Substitutions in a helical minibinder against an NMDAR2C subunit

A phenylalanine sat on a loop in an otherwise mostly helical site, with acidic, basic and aliphatic side chains around it. The site belonged to a Planctomycetota protein annotated as the N-methyl-D-aspartate receptor NMDAR2C subunit, possibly a single domain of it. All structures and verdicts on binding came from computed predictions, and none was measured.

Target sequence: MNLKEQWRRFWKAAGAKGDASGPWSDLSARYSEPHRAYHTLRHIAHCLEEFEPVRAEAKDPVAVEMAVWYHDAIYDTHRRDNEERSAVLAEGTATGAGLGPGLARRVGELIRVSTHKKSAAEPDARLFADIDLAILGQTPERFAEYERQVRQEYAWVAEPDFRIGRSKILETFLDRFSIYMTPVFQDKYEKQARLNLTASILVLKGGVV

Starting binder sequence: GEESKEERKERMLKALKEMIKRIKKRIKETEEKLKKNNTENIKRQLKYLKDVLKEVKEMYKELKQ

This is the structural model for those sequences.
């Protein structure tokens, strides 16, 4: 099933009012922007694949799935408010589709806390954060590709500055007691993610281009 | 100033030694947590850290050859 069909299924299952094609066209255009290398529909598809086996664990699976679709909808590496702007977009779409203010708020909350505040207390926020970080635990080959794609998205940053900044970000994950917050994702990915991060930090500090 | 392959290798070996030290420190901290609160979550995390340490030590040995 392609992502357009998966979106239409989600739209219907959520009880959204109005036509799914407009919001789809908007999302598809955003995730197809030429500056994106990692943060494309491929990333969204991967997150949806990771969510499906654990869907029953979500308190509000509609909110989690909507957060997956929208969390990187606005992505500009020169800005520091991408999550806030993506959350606002998701909230507006949910409201416009008649999904109710409770759902809109939960979606916005998931998107706003998804990336760097790893003390998330709410179960759905913990699950969503793990889904978003599943890339860290992929095969060494896929993780290396992801790192090259992030480098492309930050092409405007000089190499020495990128190496320092990226190393610090990756070290932050390693400094956590656990990278993942849920037992399911810890069992799947904790070990491989730590190995992938170690390997990438080595490359960034070792200077092999 | 271009860095030689040997200088690069030496920097990588130093980085691996520091990572091994940090993993060992994390293992020690996790063992202390386990003494205070013997949960399956802490036991599982300790196992992952020990497995990671083993693999990173192999990386060091292979690079040093």
């Amino acid at each position: 099933m392609n992502l357009k069909e998966q979106w239409r299924r989600f739209w219907k299952a959520a009880g959204a009012k109005g036509d799914a094609s407009g919001p789809w066209s908007d999302l598809s255009a955003r995730y197809s922007e030429p500056h994106r290398a990692y943060h494309t529909l491929r990333h969204i598809a991967h997150c949806l694949e990771e969510f499906e086996p654990v869907r029953a664990e979500a308190k509000d699976p509609v909110a989690v799935e909507m957060a997956v679709w929208y969390h990187d909808a606005i992505y500009d590496t020169h800005r520091r408010d991408n999550e806030e702007r993506s959350a606002v977009l998701a909230e507006g779409t949910a409201t416009g589709a008649g999904l109710g203010p409770g759902l809109a708020r939960r979606v916005g909350e998931l998107i706003r806390v998804s990336t760097h505040k790893k003390s998330a207390a709410e179960p759905d926020a913990r699950l969503f954060a793990d889904i978003d970080l599943a890339i860290l635990g992929q095969t060494p080959e896929r993780f290396a590709e992801y790192e090259r794609q992030v480098r492309q998205e930050y092409a405007w940053v000089a190499e020495p500055d990128f190496r320092i900044g990226r190393s610090k970000i990756l070290e932050t994950f390693l400094d956590r007691f656990s990278i993942y917050m849920t037992p399911v994702f810890q069992d799947k990915y904790e070990k491989q993610a730590r190995l992938n991060l170690t390997a990438s930090i080595l490359v960034l500090k070792g200077g092999v281009v | 100033g271009e860095e030689s392959k040997e200088e690069r290798k030496e920097r990588m070996l130093k980085a691996l030694k520091e990572m091994i030290k940090r993993i060992k420190k994390r293992i020690k901290e996790t063992e202390e947590k386990l003494k205070k609160n013997n949960t399956e979550n802490i036991k599982r995390q300790l196992k992952y850290l020990k497995d990671v340490l083993k693999e990173v030590k192999e990386m060091y040995k292979e690079l040093k050859q």

The 65-residue binder met the target with two helices. Helix 1 ran past the target's Gly206, Leu202, Asp175 and the loop phenylalanine, Phe177, while helix 2 faced its Asp187, Lys191, Arg194 and Leu195. Each mutant was made from, and compared with, the best design up to that point, called the baseline.

Mutant 1. Seemingly, the affinity of the Lys33 to Ala mutant was about the same as the baseline's in the prediction. Lys33, on binder helix 1, had rested against the target's Phe177, and alanine still reached that residue. Nearby, the binder's Arg26 stopped packing against the target's Asp175. The long chain and charge of the lysine appeared dispensable, perhaps because the part nearest the backbone supplied the useful contact. The starting design remained the baseline.

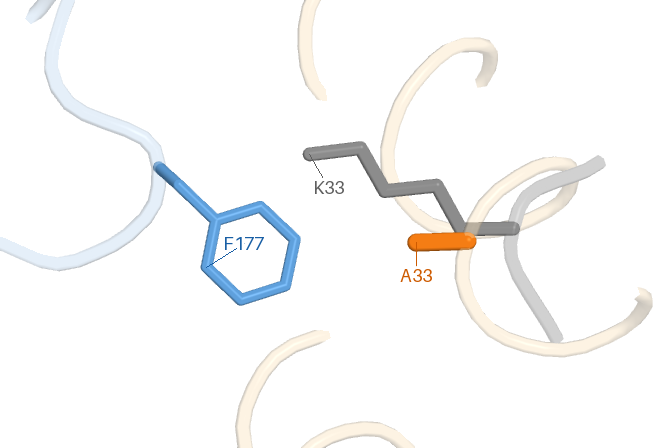
Lys33 to Ala beside the target's Phe177, with the old side chain in gray, the new one in orange and target residues in blue. Throughout, dashed lines are the polar contacts of just the one model drawn; some don't hold up in repeat predictions, and the text doesn't count them.

Mutant 2. Consider Arg22 to Lys, on helix 1. Relative to the baseline, predicted affinity was neither clearly raised nor lowered. The arginine had formed salt bridges with the target's Glu171 and Asp175, while lying close to the like charge of its Lys205. Lysine held no lasting contact, and the binder's Gln45 also lost its hydrogen bond to the backbone of the target's Phe177. Exposed salt bridges compete with water, and relief from repulsion may have offset their loss. Arg22 was kept.

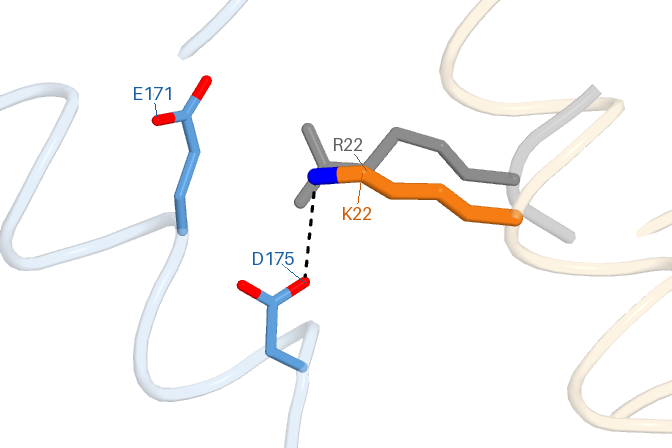
Arg22 to Lys, shown with the target's Glu171 and Asp175.

Mutant 3. The bottom line on Gln45 to Tyr was much poorer predicted binding. From helix 2, the glutamine had nestled against the target's Phe177, Ser178 and Glu190, hydrogen bonding to the Phe177 backbone and to Glu190. Tyrosine kept the packing and the backbone bond, but traded the bond to Glu190 for one to the target's Arg194. The binder's Tyr48 lost contact with the target's Gln186, while its Met12 reached the target's Val208. A rigid ring may have fitted here less well than a slender amide, although the contact changes were modest for so large a drop. The substitution was discarded.

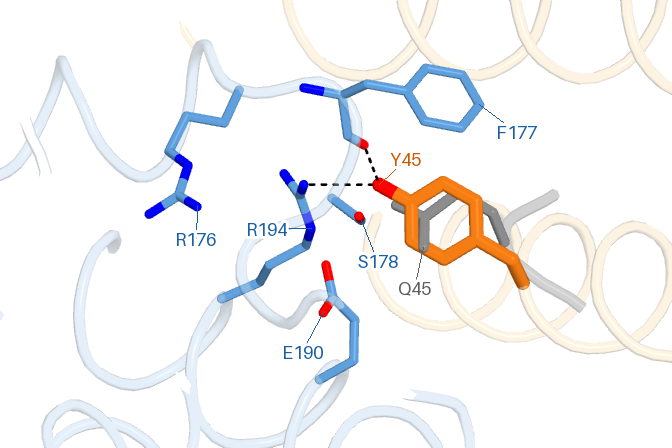
Gln45 to Tyr among the target's Phe177, Ser178, Glu190 and Arg194.

Mutant 4. The Val52 to Gln mutant was predicted to lose a great deal of affinity. Valine, in the middle of helix 2, had lain against the target's Lys191, Arg194 and Leu195, where the hydrocarbon stems of the basic residues could extend the leucine's nonpolar surface. Glutamine hydrogen bonded to the target's Arg194 and Thr198 but gave up Lys191 and Leu195. The binder's Tyr48 also switched its hydrogen bond from the target's Asp187 to the Gln186 backbone. The new polar bonds apparently did not repay the loss of a snug hydrophobic fit, and Val52 stayed.

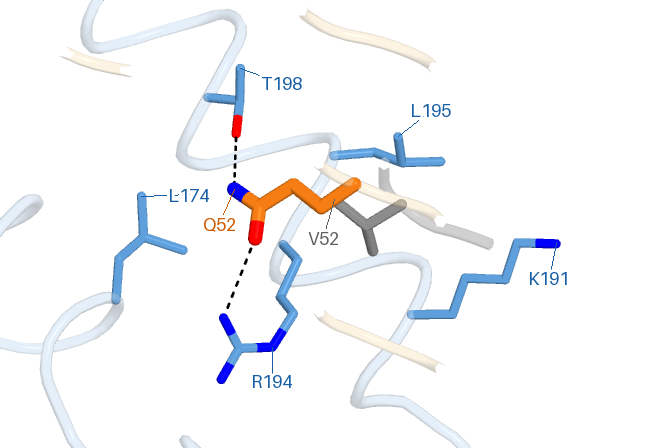
Val52 to Gln, with the target's Lys191, Arg194, Leu195 and Thr198.

Mutant 5. With Leu49 to Ile, on helix 2, modelled affinity seemed to match the baseline's. Leucine had leaned on the target's Arg194, whereas isoleucine, which branches closer to the backbone, made no persistent contact. The binder's Gln45 lost its bond to the target's Phe177 backbone and its contact with Ser178, and the binder's Arg26 came near the like-charged Arg194. The leucine's contact therefore seemed to contribute little. The baseline did not change.

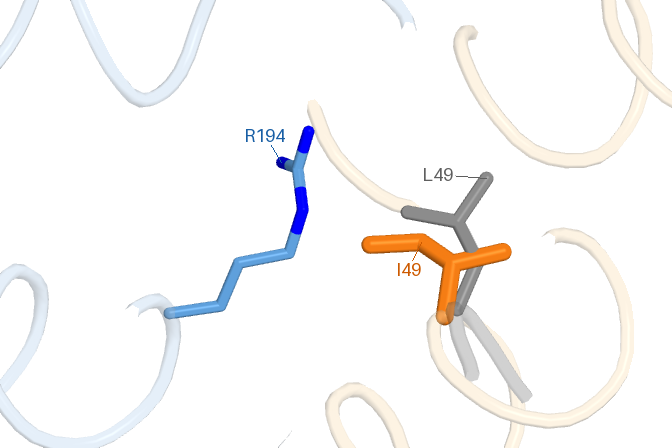
Leu49 to Ile next to the target's Arg194.

Mutant 6. Consider Arg11 to Ser, Arg26 to Asp, Ile42 to Val and Glu55 to Met together. Predicted affinity was lowered sharply, and the mutant could not be placed reliably on the target. On helix 1, Arg11 had hydrogen bonded to the backbone of the target's Lys205 and Gly206, and Arg26 to that of its Asp175. On helix 2, Ile42 had only grazed the target's Phe177, and Glu55 had lain against its Leu195. Serine was probably too short to replace the arginine, and aspartate would have put negative charge near Asp175, but no single substitution could be blamed. None was kept.

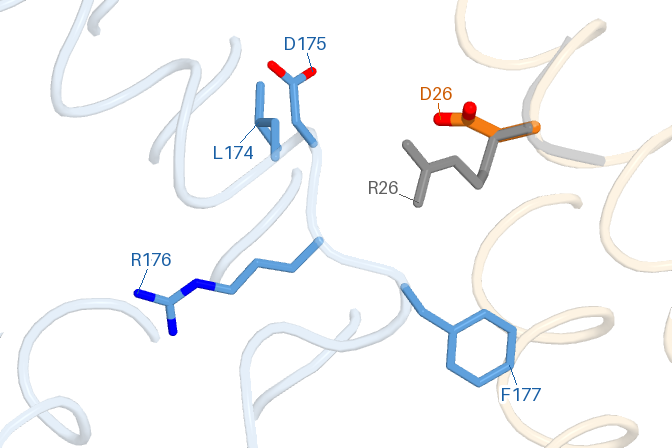
Arg26 to Asp, with the mutant overlaid on the earlier design's pose near the target's Leu174, Asp175, Arg176 and Phe177.

Mutant 7. For Leu16 to Ala, the computed bottom line was binding essentially unaffected. Both side chains touched the target's Leu202 from helix 1. The binder's Met12 lost its own contact with Leu202, while its Met19 picked up the target's Leu174, and Gln45 again lost its bond to the target's loop. The bulk of leucine seemed unnecessary at this spot, possibly because neighboring side chains adjusted. With no gain, Leu16 was retained.

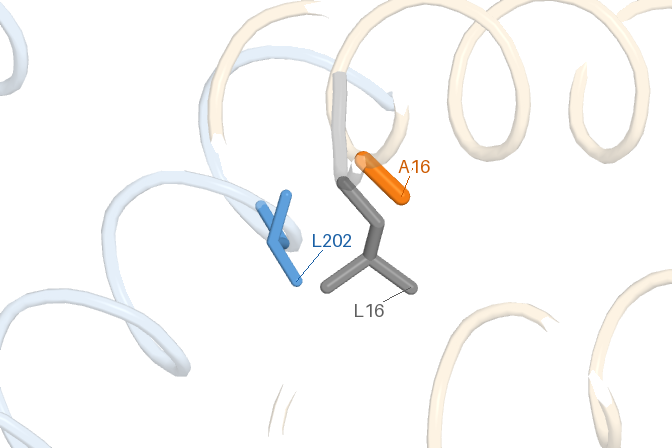
Leu16 to Ala opposite the target's Leu202.

Mutant 8. The Arg44 to Met mutant was expected to lose much of the baseline's affinity. Arg44, on helix 2, had formed a salt bridge with the target's Asp187. Methionine has similar length but no charge, and the mutant yielded no trustworthy pose from which to read new contacts. Since this was the only substitution, it suggested that the charge pair helped to locate helix 2. The arginine stayed.

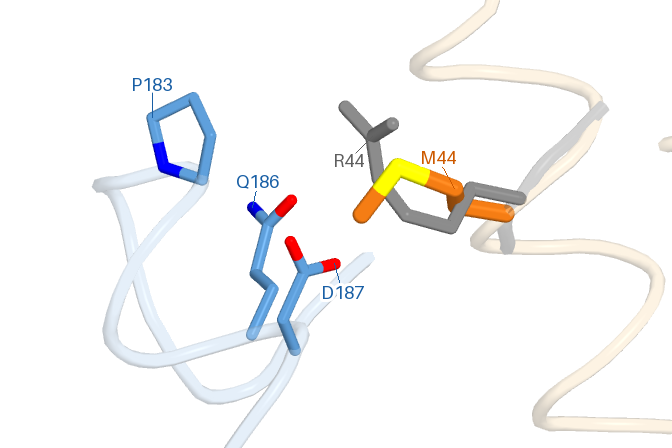
Arg44 to Met, with the mutant superimposed on the earlier design's pose by the target's Pro183, Gln186 and Asp187.

Mutant 9. The Glu29 to Arg mutant appeared to have higher predicted affinity than the baseline. Neither residue at this helix 1 position made a steady contact with the target, and the only change was that the binder's Arg26 ceased to pack against the target's Asp175. The contacts did not explain the gain. One possibility was that reversing the charge suited the acidic patch at the target's Glu171 and Asp175 from a distance. This mutant became the baseline.

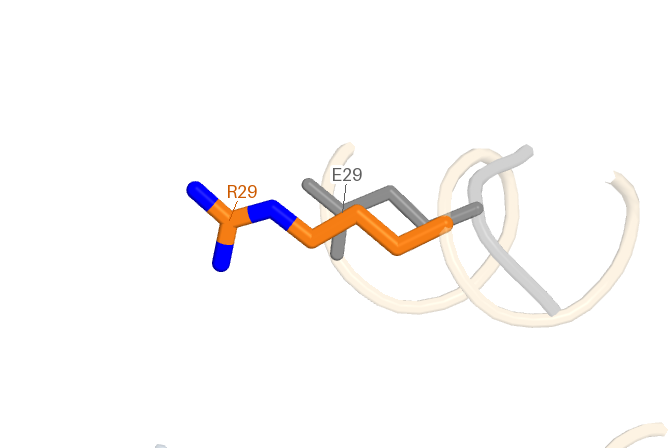
Glu29 to Arg, with no target residue near enough to be drawn.

Mutant 10. Consider next Arg26 to His, on helix 1. Modelled affinity was raised relative to the baseline. Arginine had hydrogen bonded to the backbone of the target's Asp175. Histidine bonded instead to the backbone of the target's Phe177 and packed against that residue, which the binder's Thr30 now also touched. A compact ring able to both hydrogen bond and cover a nonpolar surface plausibly suited this loop better than a long cation. His26 was carried forward with Arg29.

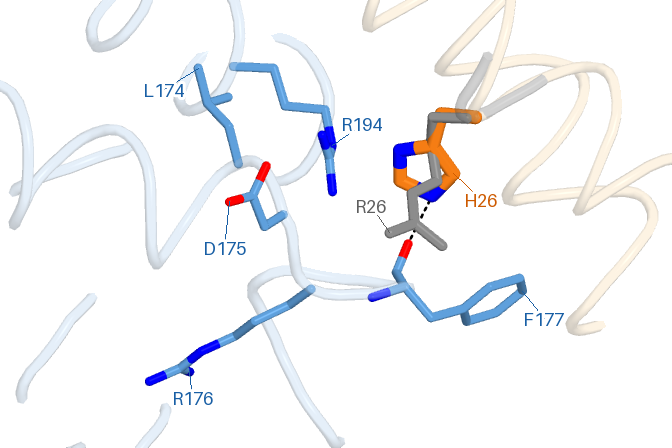
Arg26 to His, shown with the target's Asp175, Phe177 and Arg194.

Mutant 11. The bottom line on Leu16 to Tyr, Arg22 to Ile, Thr30 to Ser and Asp51 to Ala was far poorer predicted binding, with no dependable pose. On helix 1, Leu16 had touched the target's Leu202, Arg22 had paired with its Glu171, and Thr30 had rested on its Phe177. On helix 2, Asp51 had formed a salt bridge with the target's Lys191. Removing charged partners from both helices while adding a bulky ring may have been too much at once. The earlier tolerance of Ala16 and Lys22 evidently did not guarantee that these positions would accept anything, though the cause was not isolated. All four were dropped.

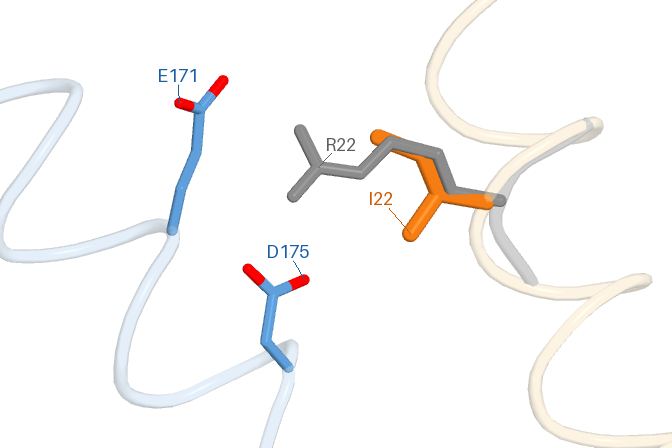
Arg22 to Ile, with the mutant laid over the earlier design's pose beside the target's Glu171 and Asp175.

Mutant 12. The mutant combining Thr30 to Arg, Arg44 to Tyr, Gln45 to Asn and Tyr48 to Phe was predicted to lose affinity heavily. Arg30 kept threonine's contact with the target's Phe177 and added bonds to the loop backbone, but approached the like charge of the target's Arg194. The binder's His26 lost its hold on Phe177. Tyr44 offered the target's Asp187 a hydrogen bond in place of a salt bridge, and Phe48, lacking a hydroxyl, lost its bond to the same aspartate. The shorter Asn45 still bonded to the loop but no longer reached the target's Ser178 or Glu190. Weaker pairing with Asp187 would fit the result for Met44, but any of these changes could have contributed. The baseline stood.

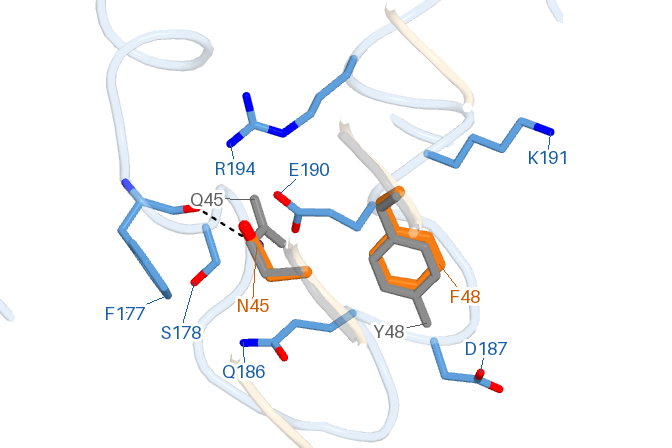
Gln45 to Asn and Tyr48 to Phe, with the target's Phe177, Ser178, Gln186, Asp187, Glu190 and Lys191.

Mutant 13. Seemingly, Val52 to Ile left predicted affinity lower than the baseline's. Isoleucine kept valine's packing against the target's Arg194 and Leu195 but not against Lys191. On the same binder helix, Tyr48 lost its bond to the target's Asp187 and Glu55 its contact with Leu195, while Met59 reached the target's Leu202. The extra methylene may have nudged helix 2 out of its fit with these neighbors in place. The substitution was not adopted at this step.

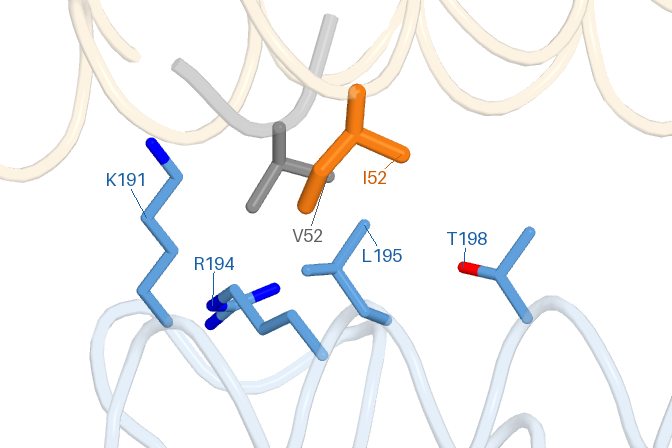
Val52 to Ile against the target's Lys191, Arg194, Leu195 and Thr198.

Mutant 14. Consider Asn41 to Arg, Tyr48 to Asp, Val52 to Ile and Glu55 to Ile, all on helix 2. Predicted affinity was raised over the baseline. Asn41 had hardly reached the target's Gln186, whereas arginine lay against its Pro183 and Gln186 and formed a salt bridge with Asp187. Asp48 exchanged tyrosine's contacts with the target's Asp187 and Glu190 for a salt bridge to Lys191. Ile52 again touched the target's Arg194 and Leu195, and Ile55 only brushed Leu195, where glutamate had packed. On helix 1, Glu18 paired with the target's Lys205, and Arg29 bonded to its Asp175 backbone. Better charge matching was a plausible explanation, but credit could not be divided. Ile52 had been unfavorable alone, so it either suited its new neighbors or was outweighed by them. All four entered the baseline.

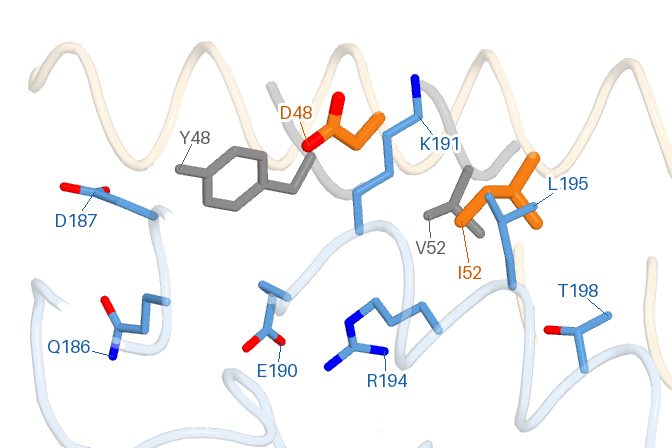
Val52 to Ile and Tyr48 to Asp, with the target's Asp187, Glu190, Lys191, Arg194 and Leu195.

Mutant 15. For Arg29 to His, Gln45 to Met, Asp48 to Gly and Met59 to Trp, the bottom line was poorer modelled binding. His29 lost arginine's bond to the target's Asp175 backbone and scarcely touched Phe177. Met45 packed against the target's Phe177, Ser178 and Glu190 but could not make glutamine's hydrogen bond to the loop backbone. Gly48 gave up the salt bridge to the target's Lys191, and glycine also tends to weaken helices. Trp59 added the target's Ala199 to methionine's contact with Leu202, while the binder's Glu18 lost its pairing with the target's Lys205. The added packing apparently did not make up for the lost polar contacts, though the effects could not be separated. These substitutions were left out.

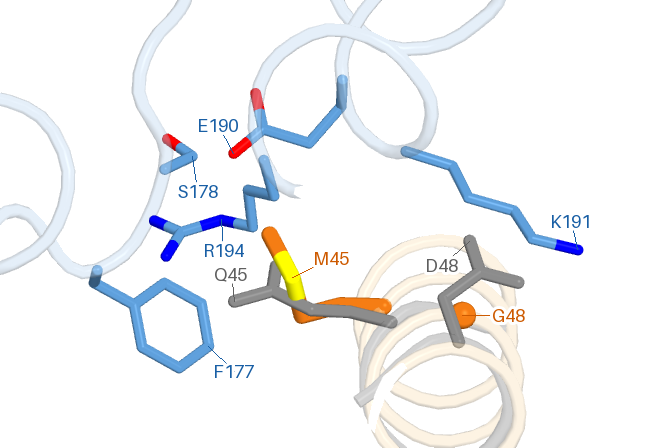
Gln45 to Met and Asp48 to Gly, with the target's Phe177, Ser178, Glu190 and Lys191.

The best design overall was mutant 14, which carried Arg26 to His, Glu29 to Arg, Asn41 to Arg, Tyr48 to Asp, Val52 to Ile and Glu55 to Ile. It was predicted to bind far better than the starting design, and its interface was modelled with confidence.

Final binder sequence: GEESKEERKERMLKALKEMIKRIKKHIKRTEEKLKKNNTERIKRQLKDLKDILKIVKEMYKELKQ

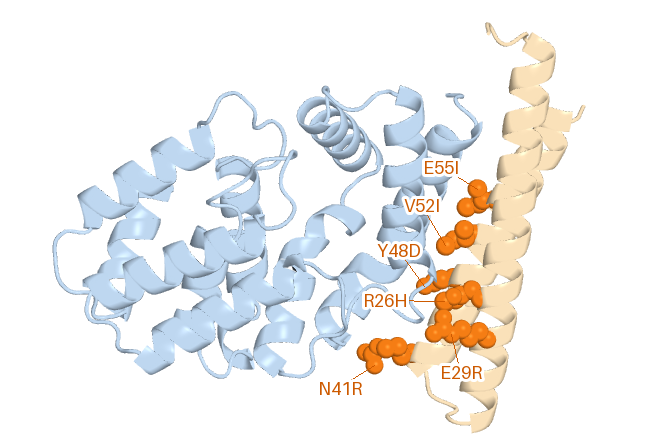
The whole final complex, with the target in pale blue, the binder in pale orange and the side chains that differ from the start as orange spheres.

The predictions favored a binder that gripped the target's Phe177 loop and matched the charges beside it. At the loop, that meant histidine at binder position 26, arginine at 29 and glutamine at 45, each hydrogen bonding to target backbone in or next to it. On helix 2, they favored arginines at 44 and 41 facing the target's Asp187, and aspartates at 48 and 51 facing its Lys191, although only Arg44 was tested alone. Position 52 called for a small, branched hydrophobic residue against the target's Arg194 and Leu195, with isoleucine appearing in a gain only when its neighbors changed too. The binder's Met12, Leu16, Met19 and Met59 covered the nonpolar stretch around the target's Leu202, and Arg11 bonded to the backbone at its Lys205 and Gly206. Ala16, Lys22, Ala33 and Ile49 were each tolerated in the binder without predicted benefit. The clearest things to avoid were an uncharged replacement for Arg44, a bulky tyrosine at 45 and a polar glutamine at 52.